# Fitting a nanobody to a bacterial carrier domain

The target was a carrier domain-containing protein from Microbacteriaceae, possibly represented here by a single domain.

Target sequence: MEKDALLELVAEILEVEEASATETLEAQGWDSLANLAFIAEIDERLGVQIDADELAKAVTVDDLQALITAQS

Its binding site was a largely helical surface, with a hydrophobic patch set among acidic side chains. The binder was a nanobody (VHH) of 118 residues.

Starting sequence: EVQLVESGGRLVRTGGSLRLSCAASGSISRIKIIGWFRQAPGKEREVVALIIGKRGTTWHADFVKGRFTISRDNAKNTVYLQMNSLKPEDTAVYYCAAILGSSPHAYWGQGTQVTVSS

Modelled complex:
Amino acid sequence: MEKDALLELVAEILEVEEASATETLEAQGWDSLANLAFIAEIDERLGVQIDADELAKAVTVDDLQALITAQS
Amino acid sequence: EVQLVESGGRLVRTGGSLRLSCAASGSISRIKIIGWFRQAPGKEREVVALIIGKRGTTWHADFVKGRFTISRDNAKNTVYLQMNSLKPEDTAVYYCAAILGSSPHAYWGQGTQVTVSS
């Protein structure tokens, strides 16, 4: 998934106009429900099953992008 | 709209077993993730087990692997949590929750109390 598209998805999940690629997910309001929404959306869009244990370790949007690639 | 009703929580001895049920109704075809959370007194709510997507891939938190099993009966629109080898630290209110899409908005049941005594 392209980084710009991922940032749009993150903003949608956070319910904000723009997500930051440099701030931590937690600092932007990302929580365990956001993790579930992300898992659901990546499964629907890409057919990729994100491991929830690995997702819990993600700190930034770059970590989310790497996780999608690793689990593709 | 989705409604979730939990049942089956009760007092059990350490080492005992218990099965929780979550009956789902309403717009259930829209559910993307459904599963179990728990909250012990004075602690944050934590995810226990999930059923993900139409394929129904299951996920279990490390603290319950080998002891708890999530399953689904599609004919009854019911999700189960089979709990074996229960420990006092498993004492909590157990919630069923469903996510319908990219919104982080979850539909929650009212919870069912599980108490594990020594």

Residues are numbered sequentially along each chain, without an antibody numbering scheme. Target Leu33, Leu36, Ile39 and Ala40 formed the heart of the patch, with Leu36 gathering binder Ile33, Phe37, Leu50 and Ile99 around it. Nearby, binder Lys32 and Arg55 made salt bridges to target Glu44 and Asp43, respectively.

Each variant was built from the best design so far, called the reference, and compared with it. However plausible, all structures and binding effects here were computed, not measured.

## 1. Proline 104 to isoleucine

With proline 104 swapped to isoleucine, the binder's predicted hold on the target was weaker. Pro104, in CDR3, had rested against target Leu33. The variant could not be placed reliably, leaving its contacts unknown. Isoleucine is hydrophobic but lacks the ring that restrains proline's backbone, so the loop may have lost a useful shape.

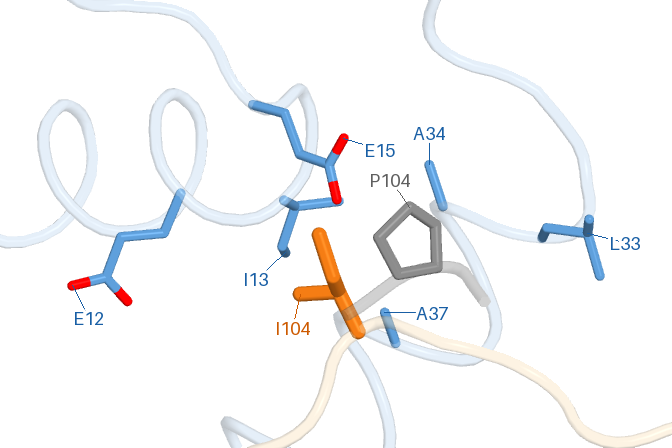
Proline 104 to isoleucine, with the old side chain gray, the new one orange, and target residues including Ile13 and Leu33 blue. These views use one predicted model apiece and draw its polar contacts as dashes; the text follows the consensus of the predictions, so the two can differ.

## 2. Proline 104 to leucine

The bottom line on proline 104 to leucine was poorer predicted binding. No dependable model showed whether the contact with target Leu33 survived. Leucine branches farther from the backbone than isoleucine, so branch position alone seemed an unlikely explanation. Pro104 stayed.

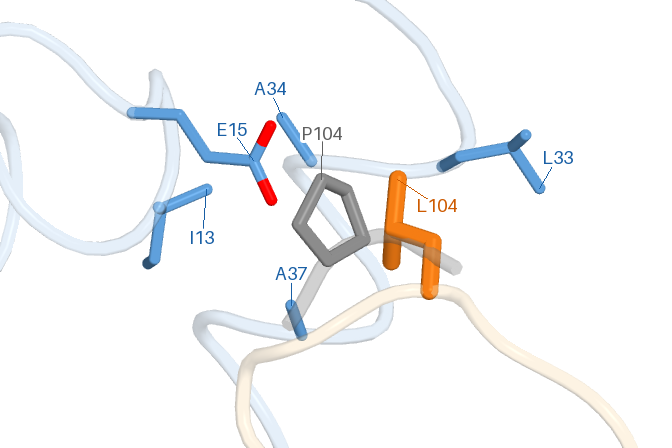
Proline 104 to leucine, beside target Ile13, Leu33 and Ala37.

## 3. Isoleucine 33 to valine

Given isoleucine 33 to valine, the variant was expected to roughly equal the reference in binding. Binder Ile33, in CDR1, had touched target Leu36, Ile39 and Ala40, whereas the shorter valine reached only Ala40. Gains elsewhere may have compensated: binder Ile99 met target Ala37, and binder His105 hydrogen-bonded to target Glu15. The swap was not kept.

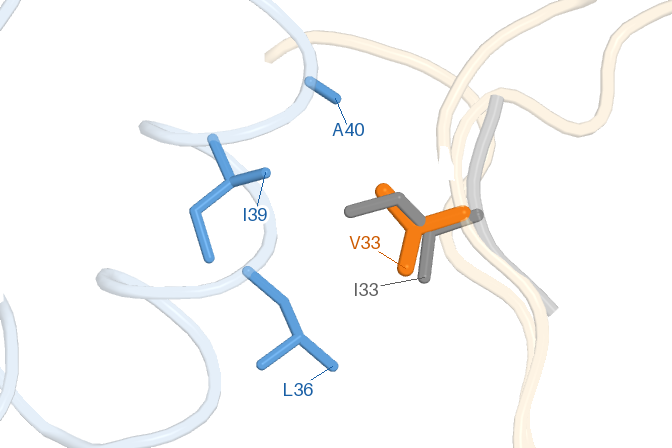
Isoleucine 33 to valine, facing target Leu36, Ile39 and Ala40.

## 4. Swaps at 33, 55 and 102

In the variant combining isoleucine 33 to tyrosine, arginine 55 to histidine and serine 102 to lysine, the modelled hold was weaker. In the reference, Ile33 covered the hydrophobic patch, Arg55 in CDR2 paired with target Asp43, and Ser102 in CDR3 hydrogen-bonded to target Glu12. Tyrosine adds bulk, histidine is mostly uncharged, and lysine is much longer than serine. With no trustworthy structure and no swap isolated, the cause remained open, and all were dropped.

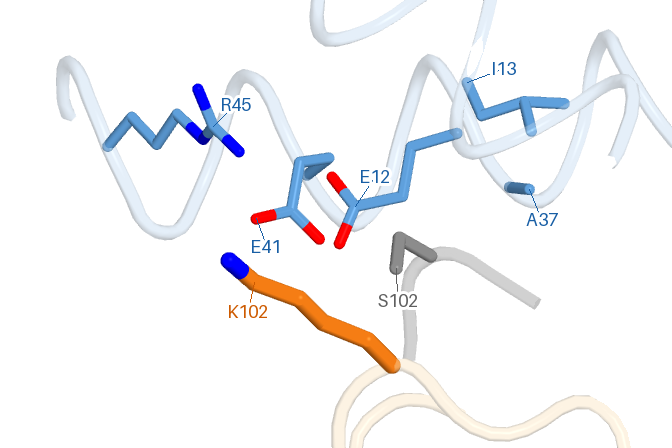
Serine 102 to lysine, near target Glu12, Glu41 and Arg45.

## 5. Serine 102 to valine

For serine 102 to valine, the prediction was improved binding. Serine had hydrogen-bonded to target Glu12 and leaned on Glu41. Valine gave up that bond but nestled against target Glu12, Ile13 and Glu41, with a backbone hydrogen bond to Glu41. Glutamates have nonpolar stems, which together with Ile13 probably offered a seat for a small hydrophobic group. This variant became the reference.

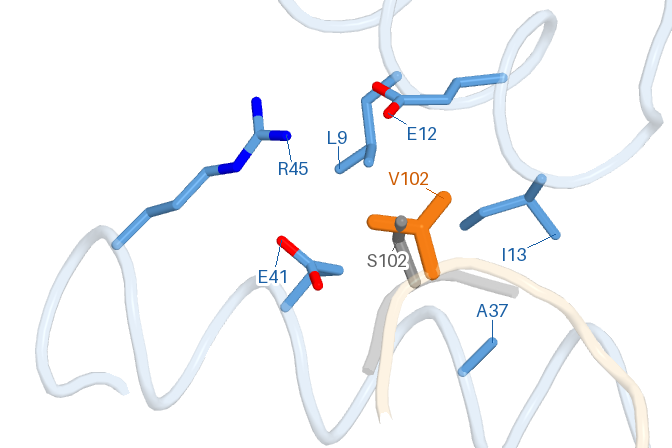
Serine 102 to valine, among target Glu12, Ile13 and Glu41.

## 6. Swaps at 57, 104 and 106

Given threonine 57 to proline, proline 104 to alanine and alanine 106 to valine, binding was expected to fall far short of the reference. Thr57 in CDR2 had touched target Gln49. In CDR3, Pro104 had met target Ile13 and Leu33, and Ala106 had also met Leu33. The new binding arrangement was uncertain. Adding one proline and removing another could have reshaped both loops, and none of the swaps was kept.

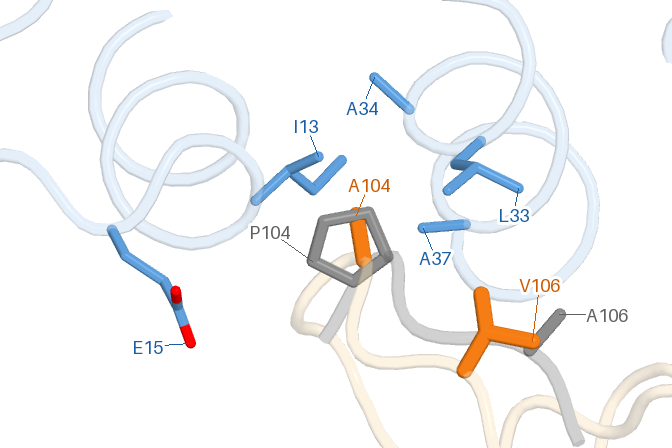
Proline 104 to alanine and alanine 106 to valine, near target Ile13 and Leu33.

## 7. Swaps at 33, 52 and 101

With isoleucine 33 to alanine, isoleucine 52 to valine and glycine 101 to glutamate, the computed hold was much weaker. Ile33 had covered the patch, Ile52 in CDR2 had lain against target Ile39 and Asp43, and Gly101 in CDR3 had grazed target Ala37 and Glu41. No convincing complex emerged. Reduced hydrophobic packing and added negative charge were both possible causes, and the reference stood.

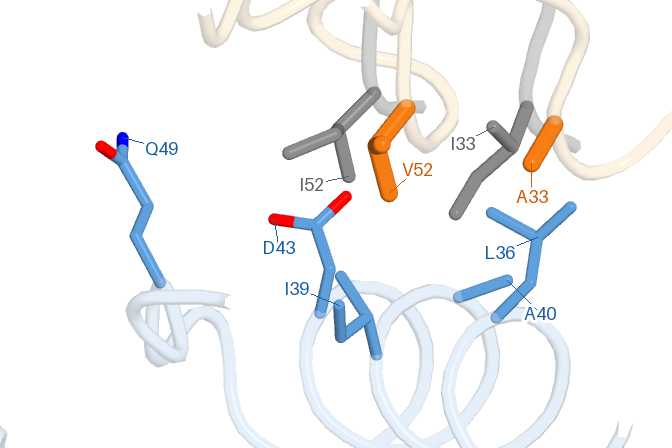
Isoleucine 52 to valine and isoleucine 33 to alanine, opposite target Leu36, Ile39, Ala40 and Asp43.

## 8. Swaps at 32, 53 and 59

The net result of lysine 32 to arginine, glycine 53 to glutamate and tryptophan 59 to arginine was much poorer predicted binding. Lys32 in CDR1 had paired with target Glu44. In CDR2, Gly53 had skimmed target Asp43, while Trp59 had spread over target Asp51, Ala52 and Asp53, hydrogen-bonding to Asp51. Losing that broad ring or placing an acid near Asp43 might have hurt, but the variant's position was too uncertain to tell. It was discarded.

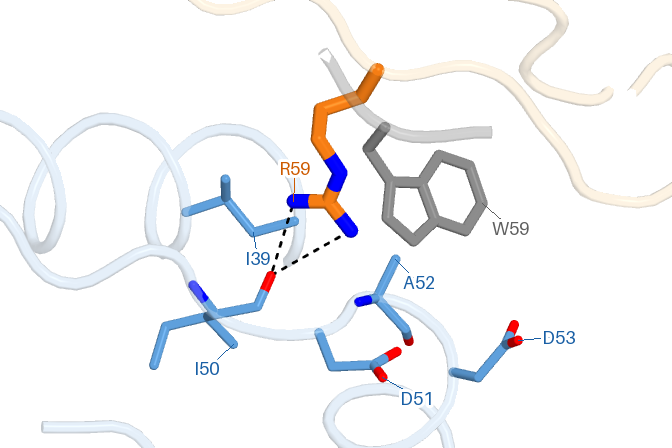
Tryptophan 59 to arginine, beside target Asp51, Ala52 and Asp53.

## 9. Swaps at 101, 102 and 106

Given glycine 101 to phenylalanine, valine 102 to lysine and alanine 106 to isoleucine, the variant was expected to trail the reference badly in binding. Each swap enlarged a CDR3 residue: Gly101 by target Ala37, Val102 against target Ile13 and the glutamates, and Ala106 against target Leu33. The new contacts could not be established, but crowding may have outweighed any attraction between lysine and the acids. The reference was retained.

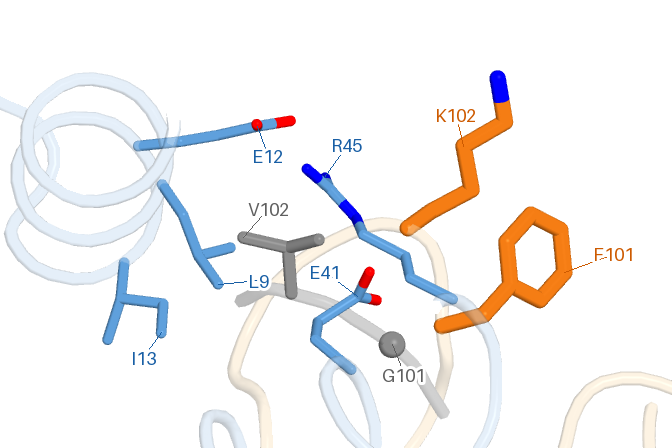
Valine 102 to lysine and glycine 101 to phenylalanine, with the variant laid onto the earlier design's pose near target Glu12, Ile13 and Glu41.

## 10. Proline 104 to phenylalanine

In the proline 104 to phenylalanine variant, the predicted hold was far weaker. Proline had fitted against target Ile13 and Leu33, whereas the aromatic replacement yielded no reliable placement. Together with the isoleucine and leucine results, this suggested that compactness or backbone restraint mattered more here than hydrophobic area. Proline again stayed.

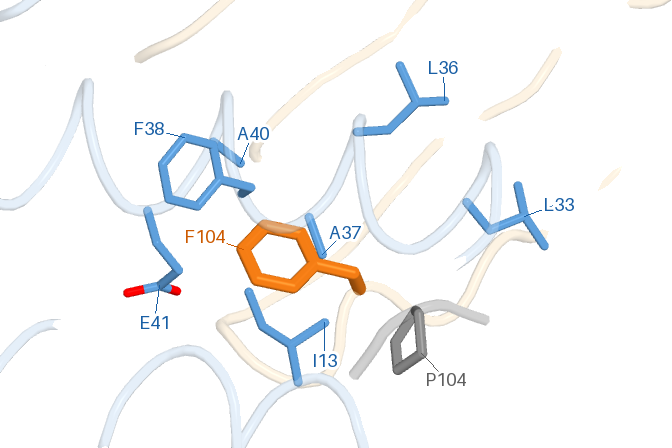
Proline 104 to phenylalanine, with the variant superimposed on the earlier design's pose near target Ile13, Leu33 and Ala37.

## 11. Alanine 106 to proline

The bottom line on alanine 106 to proline was poorer computed binding. Both residues touched target Leu33. Binder Phe37 now did too, and binder His105 gained a hydrogen bond to target Glu15. In CDR2, however, Ile52 left target Asp43, and Trp59 lost its hydrogen bond to target Asp51 and its contact with Asp53. Stiffening CDR3 may have shifted the binder at CDR2's expense, and the swap was dropped.

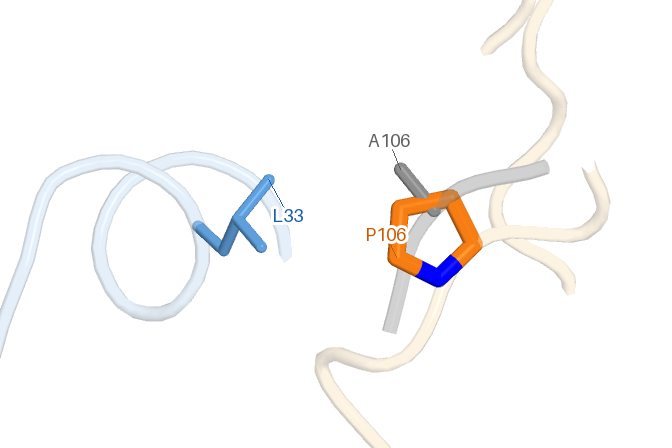
Alanine 106 to proline, next to target Leu33.

## 12. Isoleucine 33 to phenylalanine

Given isoleucine 33 to phenylalanine, binding was expected to fall far below that of the reference. Isoleucine had fitted against target Leu36, Ile39 and Ala40. A rigid aromatic ring was perhaps too large for that space, although no dependable structure was available to show it. The reference did not change.

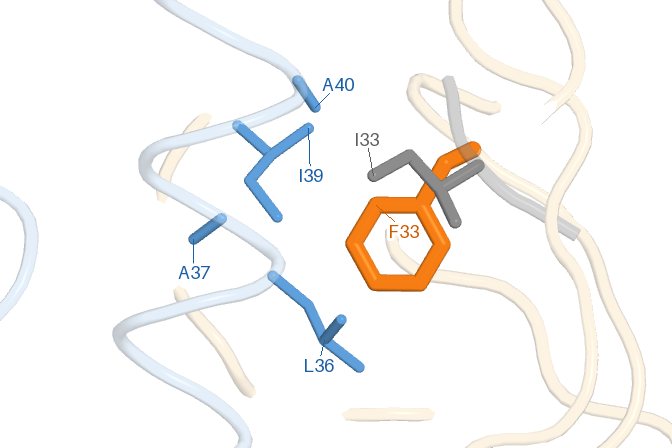
Isoleucine 33 to phenylalanine, facing target Leu36, Ala37, Ile39 and Ala40.

## 13. Swaps at 30, 33 and 102

With arginine 30 to serine, isoleucine 33 to leucine and valine 102 to serine, the modelled hold was stronger. Position 30 in CDR1 made no lasting target contact before or after. The new leucine preserved packing with target Leu36, Ile39 and Ala40. Ser102 regained its hydrogen bond to target Glu12 but lost the contact with Ile13 and the backbone bond to Glu41.

Because valine had earlier outperformed serine, the gain probably came from one or both CDR1 swaps, though the contacts did not explain it. All three swaps entered the new reference.

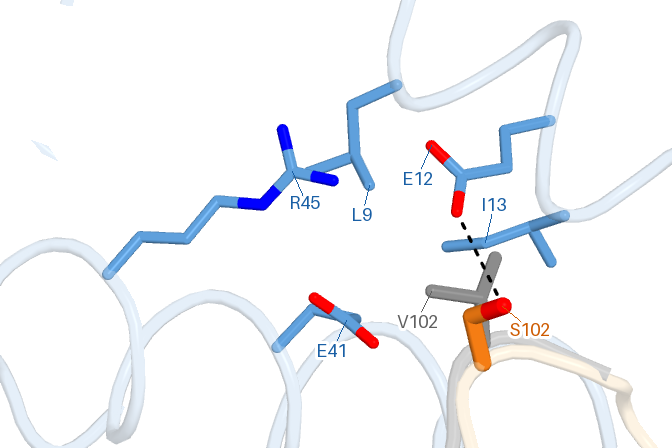
Valine 102 to serine, among target Glu12, Ile13 and Glu41.

## 14. Glycine 101 to glutamate

For glycine 101 to glutamate, the prediction was much poorer binding. Glycine had only brushed target Ala37 and Glu41, while glutamate brought a negative charge close to target Glu44. Binder Trp108 gained contact with target Leu33, but binder Trp59 stopped packing against target Asp51. Hydrogen bonds from binder Asp62 and Ser102 to target Asp53 and Glu12, respectively, also disappeared. Repulsion or added bulk plausibly unsettled the wider interface. Gly101 stayed.

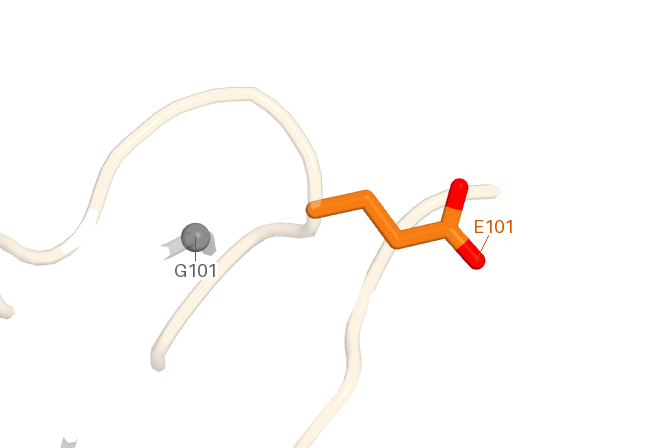
Glycine 101 to glutamate, with no target residue close enough to be drawn.

## 15. Serine 102 to asparagine

Given serine 102 to asparagine, the variant was expected to fall far short of the reference in binding. Serine had engaged target Glu12 and Glu41, but asparagine found no consistent partner. Target Leu33 also lost binder Pro104 while gaining Trp108. The larger polar side chain apparently fitted poorly despite its capacity for hydrogen bonding, and it was not kept.

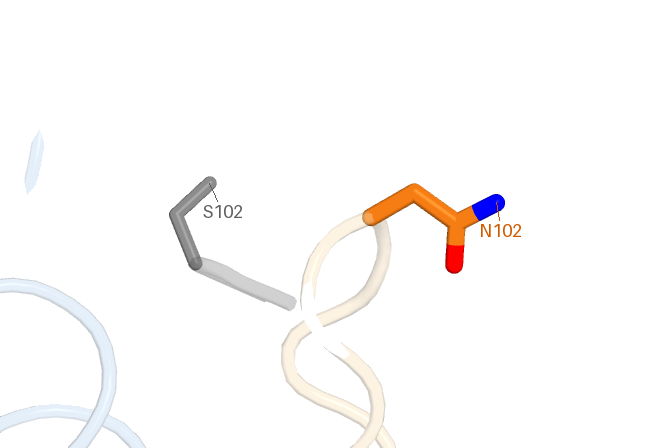
Serine 102 to asparagine, with the old binder laid onto the new pose and no target residue near enough to be drawn.

## 16. Serine 102 to valine, with Ser30 and Leu33

When serine 102 to valine was made in this background, the binder's predicted hold was stronger. Valine again traded the hydrogen bond to target Glu12 for added packing against Ile13 and a backbone hydrogen bond to Glu41. The same result in two backgrounds supported a preference for a compact nonpolar residue here. This variant became the reference.

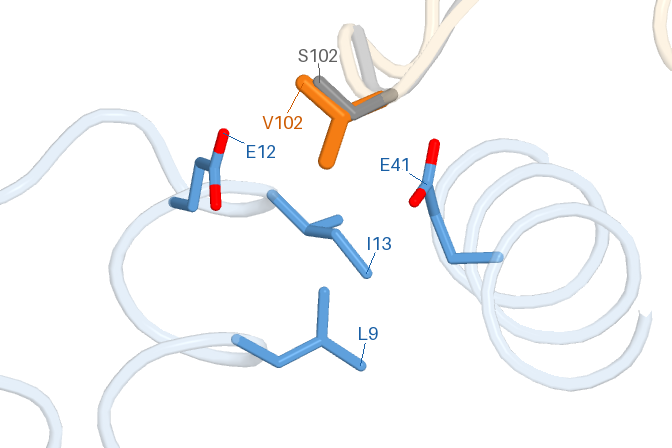
Serine 102 to valine, beside target Leu9, Glu12, Ile13 and Glu41.

## 17. Leucine 33 to valine

The bottom line on leucine 33 to valine was much poorer predicted binding. Valine still touched target Ala40 but no longer reached Leu36 or Ile39. Binder Lys32 lost its salt bridge to target Glu41, and binder Thr58 and Trp59 lost hydrogen bonds to target Gln49 and Asp51, respectively. Binder Thr57 gained a hydrogen bond to target Gln49, and binder Ala106 met target Leu33, evidently without making up the difference.

Valine had roughly matched isoleucine earlier, so its cost seemed to depend on the residue replaced and the surrounding sequence. Leucine stayed.

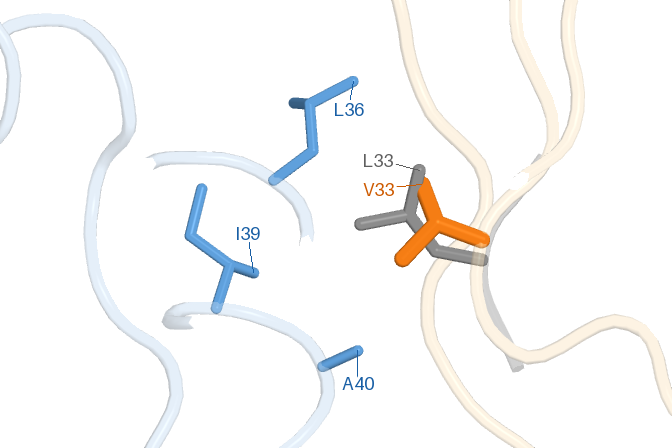
Leucine 33 to valine, opposite target Leu36, Ile39 and Ala40.

## The resulting design and the target's preferences

Variant 16 was the best overall, with predicted binding far better than that of the starting design. It carried arginine 30 to serine, isoleucine 33 to leucine and serine 102 to valine.

Final sequence: EVQLVESGGRLVRTGGSLRLSCAASGSISSIKLIGWFRQAPGKEREVVALIIGKRGTTWHADFVKGRFTISRDNAKNTVYLQMNSLKPEDTAVYYCAAILGVSPHAYWGQGTQVTVSS

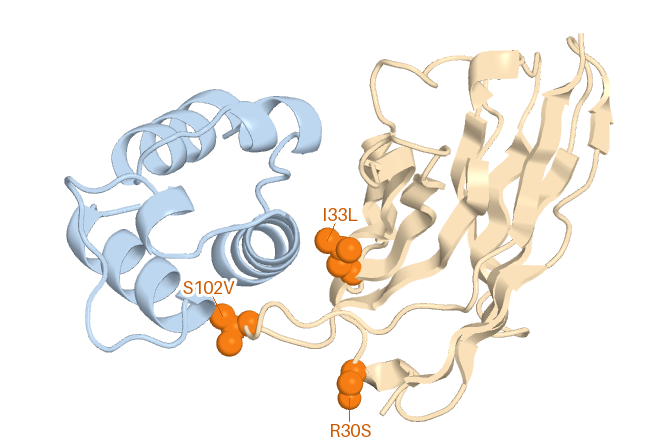
The whole final complex, with the target pale blue, the binder pale orange, and side chains that differ from the start as orange spheres.

The predictions favored a binder that covered target Leu36, Ile39 and Ala40 with a medium-sized aliphatic residue at position 33, leucine in the best design, supported by Phe37, Leu50, Ile52 and Ile99. In CDR3 they favored compact residues: glycine at 101, valine at 102 against target Glu12, Ile13 and Glu41, and proline at 104 against target Ile13 and Leu33.

Around this core, positively charged binder Lys32 paired with target Glu41 and Glu44, and Arg55 with target Asp43. The binder's Thr57 and Thr58 met target Gln49, and its aromatic Trp59 covered target Asp51 to Asp53. None of these positions was varied alone, so their requirements were less certain.

The predictions disfavored an aromatic ring at binder position 33 or shortening its leucine to valine, as well as glutamate at 101, asparagine at 102, larger hydrophobic residues at 104, and proline at 106.